# An antibody Fv against a bacterial carrier domain

The site on this bacterial carrier domain-containing protein poses a problem of mixed chemistry. Nonpolar side chains on its helices lie beside a loop rich in carboxylates. A binder must cover the nonpolar surface without stripping water from acidic groups that it cannot partner.

Target: MDEATIRKNLKRWILDHSKVAVRGDLQDDTPILEQGILSSLDIVEFVLYIESLRGEEVDTDAIEPEVFTSVETLWKGFFEPLRKSA

Starting antibody: VH: EVQLVESGGGLVQPGRSLRLSCTASGFNVEFALVSWVRQAPGKGLEWVAEIIQDKGEVHTEYAESVKGRFTISRDDSKSIVYLQMNSLRTEDTALYYCTRLDFSFGSRGYHLNYIMDVWGKGTTVTVSS VL: DIQMTQSPSSVSASVGDRVTITCRASQSDVYYVNWYQQKPGKAPKLLIYATSRLASGVPSRFSGSGSGTDFTLTISSLQPEDFASYFCQQGRSSPYTFGGGTKVEME

Predicted structure:
């Protein structure tokens, strides 16, 4: 699944689970927790959805809370490939 | 910079009322989980009350020792959280901290862990006859 | 409510000593314990979260462990700045109860 599709699916999930009316497209840098679009109570379910998109489990011990700030941080924290080492 | 500043403490007689204020800056208090924690002189920390908005509803919780006497509320336009303390008792004497809670994960699977990541300096309430 | 029983209530120690503080939860389903350090006249500061993770800027001589009902904070080699009070806290649900605290003081 490519980056554009993952970002689209993340936005779709966020909008489907938000109680705040969000008109137009959710931006990749929109602060989803700070603006109340999602709350901390949604986070466990969101991690399970993120696992389904990744095709593998998330290492919950490695999760930093700041990763849930926006679609951009979600992409970087859960999906963006690490640079290969020699 | 994220800050919490408490005010409104003072010396009051038992049975009287006092309102504490917690002024927030650097974050949106409307959607934050905010609590009050108190510390009696020479004693430990006691969680007192919390306020959070979730899915359009405001939720509050109170420690049993203050339930029915204390009310937590907020004014989002001023970025202030209040603690209204009625029917004060000598055992309510403490330094009152305002805190912001955040969540984390750990190695125990998908269980959230709430931490108090921002603390104010506190405001002192003394209840004495 | 989940009760957090912390021991000892105080410990006298010297620089370089290993200090261990324990915290017991009244329920086995707390999953994690957080630890705070409080110096005189200051607000508490997060030290360890989720049982074993160091907060930003916390030196590696601090460590946390535990599961079920029993949790520990260890200072492997006490430094002068570590003389303070330490509190455990359960982070599962409100009321987010604290242990009674442990004062670590110079002998």
């Amino acid at each position: 699944m490519d980056e554009a599709t993952i970002r689209k699916n993340l936005k779709r999930w966020i909008l489907d689970h938000s109680k705040v009316a969000v008109r137009g497209d959710l931006q990749d840098d929109t602060p989803i927790l700070e603006q109340g679009i999602l709350s901390s109570l949604d986070i466990v379910e969101f991690v399970l959805y993120i696992e389904s998109l990744r095709g593998e489990e998330v290492d919950t011990d490695a999760i930093e809370p700041e990763v849930f700030t926006s679609v951009e941080t979600l992409w970087k924290g859960f999906f963006e490939p690490l640079r290969k080492s020699a | 910079e994220v800050q919490l500043v408490e005010s409104g403490g003072g010396l009051v007689q038992p049975g009287r009322s006092l309102r504490l204020s917690c002024t927030a800056s650097g974050f949106n208090v409307e959607f934050a989980l905010v609590s009050w924690v108190r510390q009696a002189p020479g004693k430990g920390l006691e969680w007192v009350a919390e306020i959070i908005q979730d899915k359009g509803e405001v939720h509050t919780e109170y420690a049993e020792s203050v339930k029915g006497r204390f009310t937590i509320s907020r004014d989002d336009s001023k970025s202030i959280v209040y603690l209204q303390m009625n029917s004060l008792r000598t055992e309510d004497t403490a330094l009152y901290y305002c805190t912001r809670l955040d969540f984390s994960f750990g190695s125990r699977g998908y269980h959230l862990n709430y931490i108090m990541d921002v603390w104010g300096k506190g405001t002192t309430v003394t209840v004495s006859s | 409510d989940i009760q957090m029983t912390q021991s000892p209530s105080s410990v006298s120690a010297s620089v370089g000593d290993r200090v261990t503080i324990t915290c017991r939860a009244s329920q086995s389903d707390v999953y994690y314990v957080n630890w705070y350090q409080q110096k005189p006249g200051k607000a508490p500061k997060l030290l360890i979260y989720a049982t074993s993770r160091l907060a930003s800027g916390v030196p590696s001589r601090f460590s946390g462990s535990g599961s079920g009902t029993d949790f520990t904070l260890t200072i492997s080699s006490l430094q002068p700045e570590d003389f303070a009070s330490y509190f455990c806290q359960q982070g599962r649900s409100s009321p987010y109860t604290f242990g009674g605290g442990t004062k670590v003081e110079m002998e």

Numbering runs sequentially along each chain and follows no antibody scheme. All structures are modelled and every statement about binding is a prediction from them, not a measurement.

At the start, heavy-chain F103, F105, Y110 and L112, all in CDR-H3, cover a patch that includes target I43, V44, V47 and F68. Each round is compared with the best design so far, called the reference.

## Round 1: heavy-chain D102T and R108K

What heavy-chain D102T and R108K produce is much tighter predicted binding, and both enter the reference. In CDR-H3, D102 only grazes target P65, while T102 and both versions of residue 108 make no lasting contact. Removing a carboxylate near an acidic surface may help, but the contacts do not explain the gain.

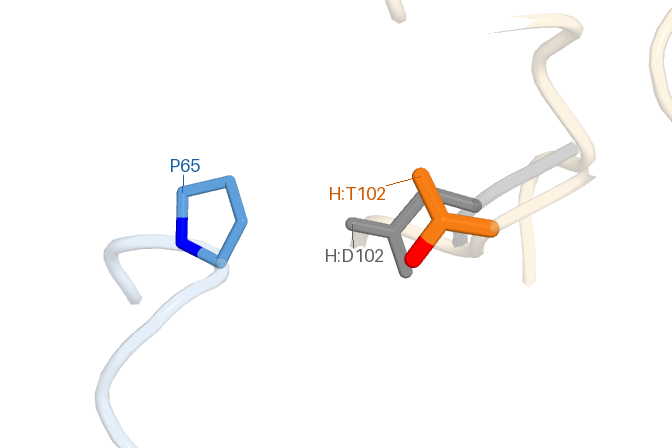
Heavy-chain D102T near target P65, with the old side chain gray, the new one orange and the target blue. In every panel, a dashed line is a polar contact in that particular model; a bond that most other predictions lack is treated as absent in the text.

## Round 2: heavy-chain F105S and light-chain R53N

Consider heavy-chain F105S with light-chain R53N. Predicted affinity is greatly lowered, and the reference stands. Heavy-chain F105 rests against target V44, V47, I63 and F68, while light-chain R53, in CDR-L2, skims the acidic loop. The variant cannot be placed reliably. A small, polar serine probably leaves the nonpolar patch uncovered, though the lost arginine may also matter.

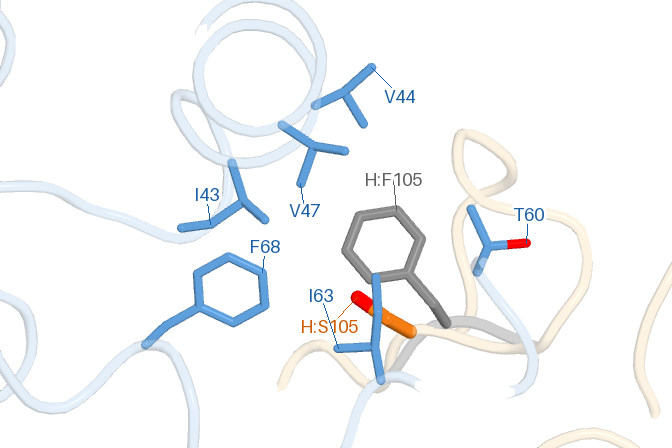
Heavy-chain F105S, laid onto the earlier pose, with target I43, V44, V47, I63 and F68.

## Round 3: heavy-chain D54S and S107R

As for heavy-chain D54S and S107R, the antibody is predicted to bind better, and both are kept. In CDR-H2, S54 retains the aspartate's contact with target L41 and hydrogen-bonds to target S39. Where S107 only brushed the acidic loop, R107 forms a salt bridge with target E57, hydrogen-bonds to the backbones of target V58 and D61, and lies along target T60. Both replacements plausibly suit a negatively charged surface.

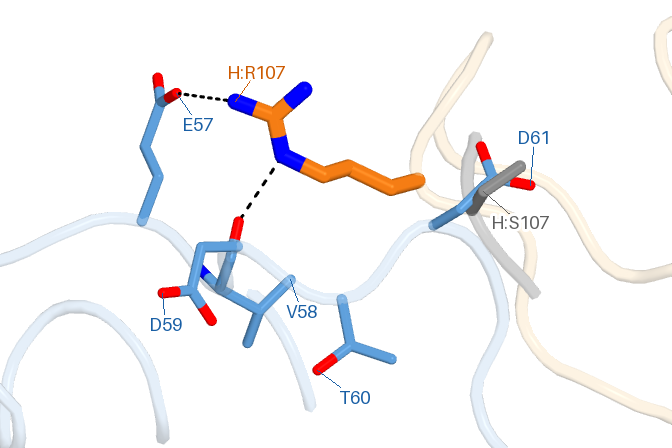
Heavy-chain S107R with target E57 through D61, the old binder laid onto the new pose.

## Round 4: heavy-chain S104Y and F105W

In predicted binding, heavy-chain S104Y and F105W leave the antibody on par with the reference, and neither is adopted. Residue 104 remains peripheral. W105 keeps the phenylalanine's contacts with target V47 and I63 but exchanges target F68 for V58. Elsewhere, light-chain Y49 gains a hydrogen bond to target E64, while heavy-chain K108 loses a salt bridge to target D61. The patch appears to tolerate a larger ring.

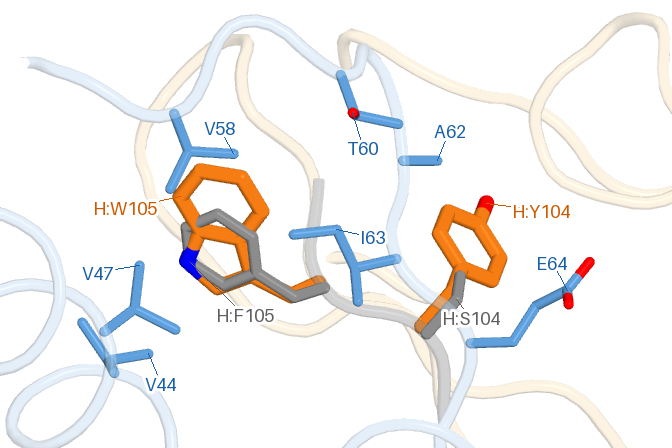
Heavy-chain F105W and S104Y with target V47, V58, A62, I63 and E64.

## Round 5: heavy-chain F105V and Y110K

What heavy-chain F105V and Y110K produce is weaker predicted binding, so the reference holds. V105 still meets target I63 and F68 but no longer reaches V47. Y110 lies against target L48 and hydrogen-bonds to target E51, whereas K110 merely grazes target V44. Heavy-chain R107 and K108 also lose their salt bridges. Added positive charge seems a poor substitute for two fitted rings.

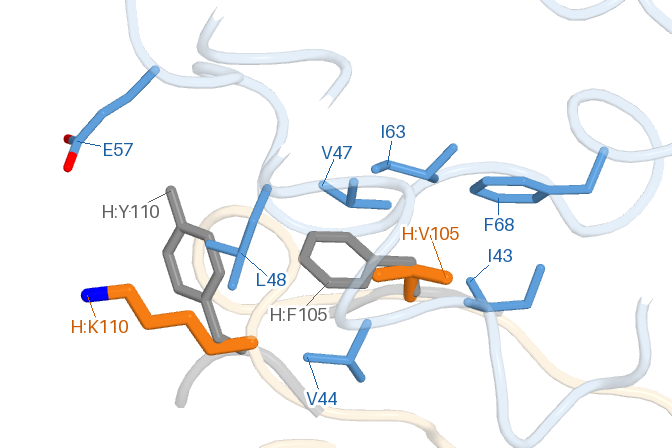
Heavy-chain F105V and Y110K with target V44, V47, L48, I63 and F68.

## Round 6: heavy-chain Y114R and light-chain Y49R

Consider heavy-chain Y114R with light-chain Y49R. Computed affinity falls far below that of the reference, and both are discarded. In CDR-H3, R114 keeps the hydrogen bond to target S40 but loses the tyrosine's packing there. Framework residue 49 goes from slight contact to a salt bridge with target E64. That bridge apparently cannot offset the losses, which include the bond from heavy-chain S54 to target S39.

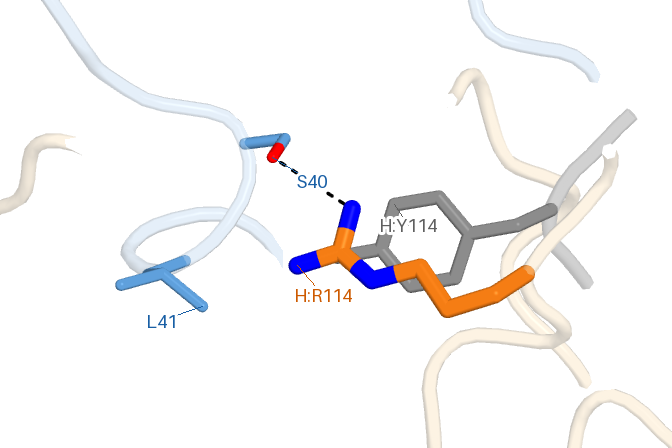
Heavy-chain Y114R with target S40 and L41.

## Round 7: heavy-chain R107S and K108S

With heavy-chain R107S and K108S, the antibody ends up binding far worse in the model, and the reference is unchanged. The salt bridges from R107 to target E57 and from K108 to target D61 disappear. S107 touches only target D61, and S108 has no steady partner. Short, neutral side chains probably lack the reach and charge to hold this loop.

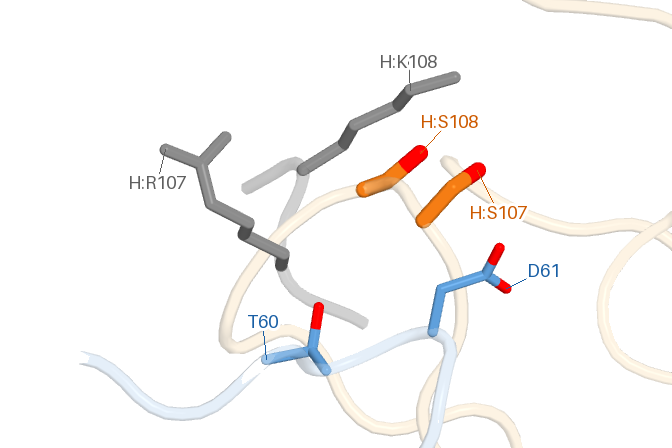
Heavy-chain R107S and K108S with target T60 and D61, the old binder laid onto the new pose.

## Round 8: heavy-chain S54H and light-chain Y49K

Heavy-chain S54H and light-chain Y49K are expected to make the binder superior to the reference, and both are carried forward. H54 preserves the serine's contacts with target S39 and L41. K49 forms a salt bridge with target E64, which the tyrosine scarcely reached. This ion pair is an attractive explanation, but the two replacements are not tested separately.

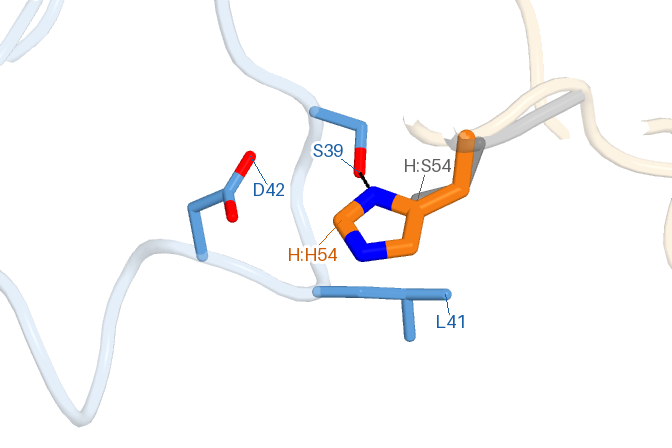
Heavy-chain S54H with target S39, L41 and D42.

## Round 9: heavy-chain H54D and H111K

What heavy-chain H54D and H111K produce is much weaker computed binding, and neither is kept. D54 retains the contacts with target S39 and L41 but puts its carboxylate close to target D42. Residue 111, in CDR-H3, only brushes target V44 in either form. Repulsion between the acids is a likely cause, although the lysine may contribute.

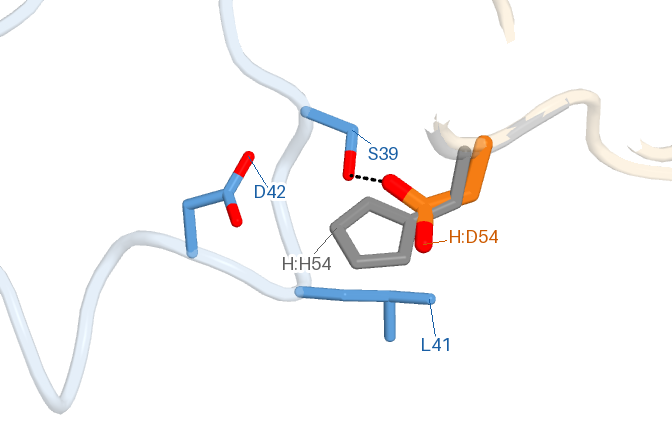
Heavy-chain H54D with target S39, L41 and D42.

## Round 10: heavy-chain F31V and Y114H

Consider heavy-chain F31V and Y114H. Predicted affinity is sharply lowered, so the reference stays. F31, in CDR-H1, lies over target Q35 and G36, and Y114 both covers and hydrogen-bonds to target S40. Smaller side chains may fail to span these gaps, but the variant has no dependable pose in which to check.

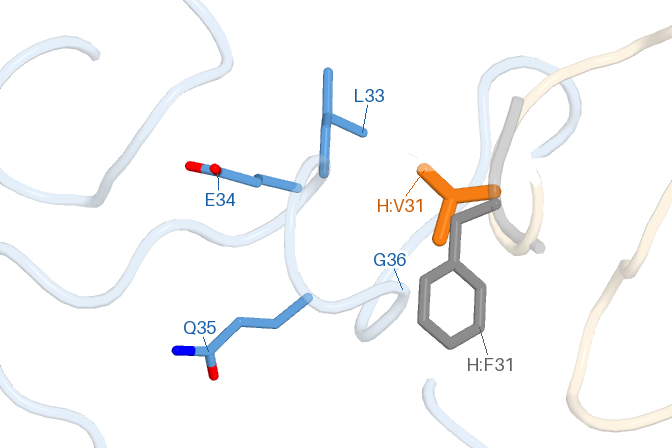
Heavy-chain F31V with target L33 through G36.

## Round 11: heavy-chain H54V and light-chain K49H

As for heavy-chain H54V and light-chain K49H, predicted binding ends up far worse, and both are set aside. The variant's placement is uncertain. Valine cannot reproduce a side-chain hydrogen bond to target S39, and a mostly neutral histidine is a poorer partner than lysine for target E64. Either loss could account for the decline.

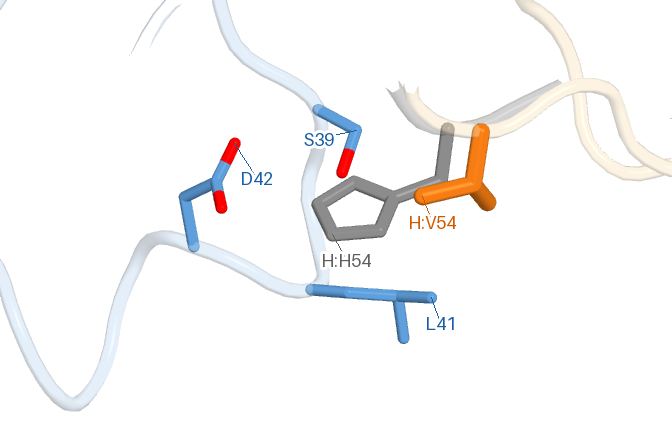
Heavy-chain H54V with target S39, L41 and D42.

## Round 12: heavy-chain T102V and light-chain R53N

In modelled binding, heavy-chain T102V and light-chain R53N make the antibody far inferior to the reference, which is retained. R53 by now forms a salt bridge with target E64 and hydrogen-bonds to the backbones of target D61 and A62, whereas N53 hardly reaches the loop. Residue 102 gives up only a glancing contact with target P65, and heavy-chain F105 loses its backbone bonds. The contacts suggest that the arginine is the greater loss.

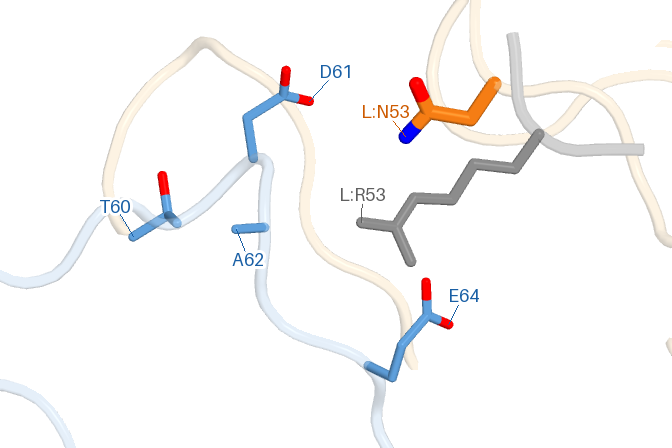
Light-chain R53N with target T60, D61, A62 and E64.

## Round 13: heavy-chain G106Y and L112F

What heavy-chain G106Y and L112F produce is much weaker predicted binding, and both are dropped. Y106 presses against target D61 and A62, which glycine only skirted. F112 keeps the leucine's contacts with target I43 and V44 but loses S40. Heavy-chain S104 and F105 give up contacts with target A62, suggesting that the extra bulk disturbs the fit of CDR-H3.

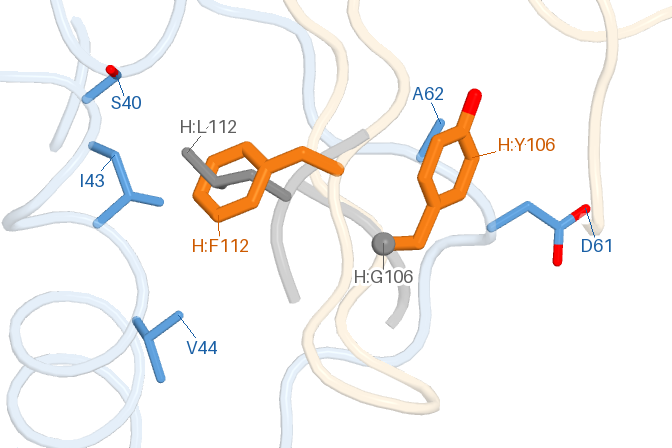
Heavy-chain L112F and G106Y with target S40, I43, V44, D61 and A62.

## Round 14: heavy-chain K55Y and T102I

Consider heavy-chain K55Y and T102I. Computed affinity is greatly lowered, and the reference remains. In CDR-H2, K55 lies against target K19, whereas Y55 meets target S39. I102 reaches target A62 and E64, where threonine only grazed P65. The whole pose shifts, and heavy-chain H54 loses target S39 and L41, so the new contacts seem to come at the expense of established ones.

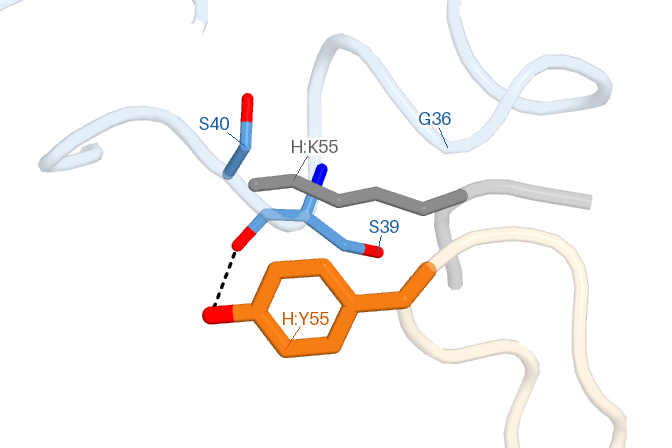
Heavy-chain K55Y with target G36, S39 and S40, the old binder laid onto the new pose.

## Round 15: heavy-chain S104V and R107M

As for heavy-chain S104V and R107M, the antibody is predicted to bind about as well as before, and the reference is kept. V104 meets target A62 as serine did. M107 loses the arginine's hydrogen bond to target V58 but lies along target V58, T60, D61 and I63. Nonpolar packing may compensate, especially as R107 makes no salt bridge in this reference.

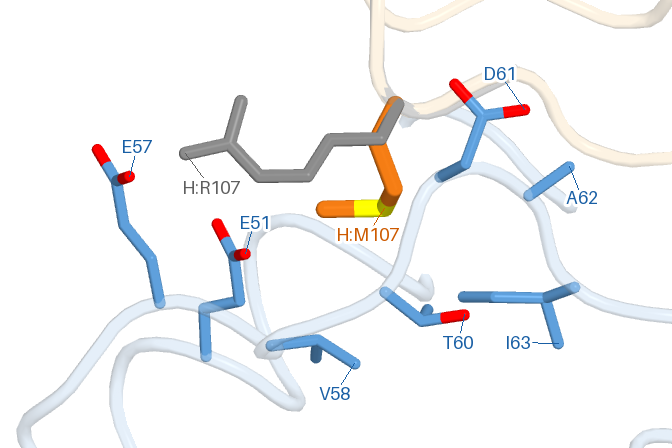
Heavy-chain R107M with target E57, V58, T60, D61 and I63.

## Round 16: heavy-chain F31R and L112W

In predicted binding, heavy-chain F31R and L112W make the antibody far inferior to the reference, and neither is adopted. No trustworthy pose emerges. Arginine presumably replaces the flat ring over target Q35 and G36 poorly, and tryptophan may be too large for the leucine's place against target S40, I43 and V44.

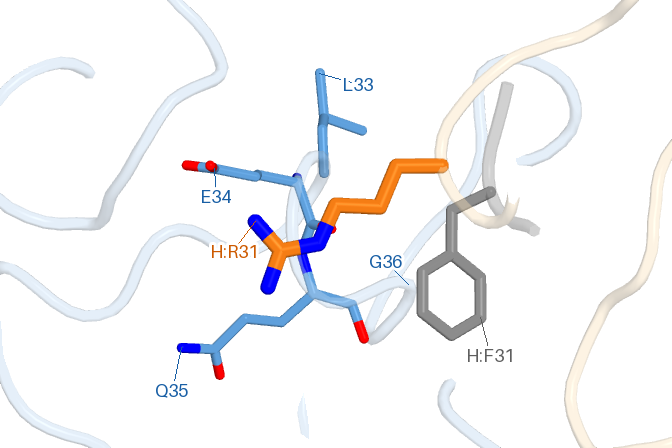
Heavy-chain F31R, laid onto the earlier pose, with target L33 through G36.

## What the target wants

The best design is that of round 8, predicted to bind far better than the start. It differs from the start by heavy-chain D54H, D102T, S107R and R108K and light-chain Y49K.

Final antibody: VH: EVQLVESGGGLVQPGRSLRLSCTASGFNVEFALVSWVRQAPGKGLEWVAEIIQHKGEVHTEYAESVKGRFTISRDDSKSIVYLQMNSLRTEDTALYYCTRLTFSFGRKGYHLNYIMDVWGKGTTVTVSS VL: DIQMTQSPSSVSASVGDRVTITCRASQSDVYYVNWYQQKPGKAPKLLIKATSRLASGVPSRFSGSGSGTDFTLTISSLQPEDFASYFCQQGRSSPYTFGGGTKVEME

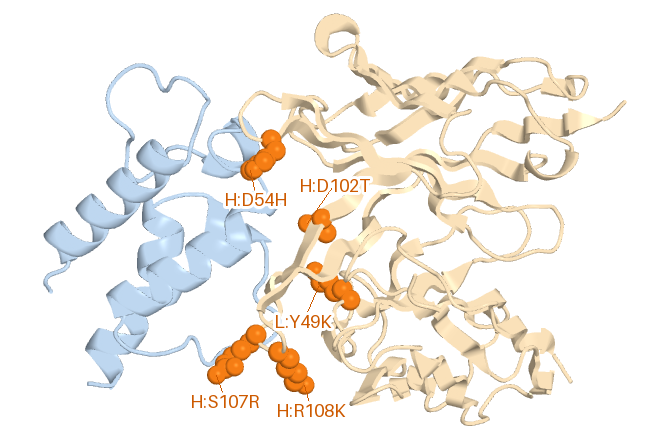
The final complex, with the target pale blue, the binder pale orange and side chains that differ from the start as orange spheres.

Because the replacements come in pairs, preferences at single positions are inferences. The predictions favor an aromatic core of heavy-chain F103, F105 and Y110 over the target's nonpolar patch, with tryptophan apparently tolerated at 105. Around it they favor heavy-chain L112, F31 over target Q35 and G36, and Y114 on target S40.

Along the acidic loop, they favor light-chain K49 and R53 facing target E64, and a long side chain, arginine or methionine, at heavy-chain 107 beside K108. Heavy-chain 54 does best as an uncharged hydrogen-bonding partner for target S39, and heavy-chain 102 as threonine.

They disfavor a carboxylate beside target D42, smaller or charged substitutes for the heavy-chain aromatics, short side chains in place of the basic ones facing the acidic loop, and bulky rings at heavy-chain 55, 106 and 112.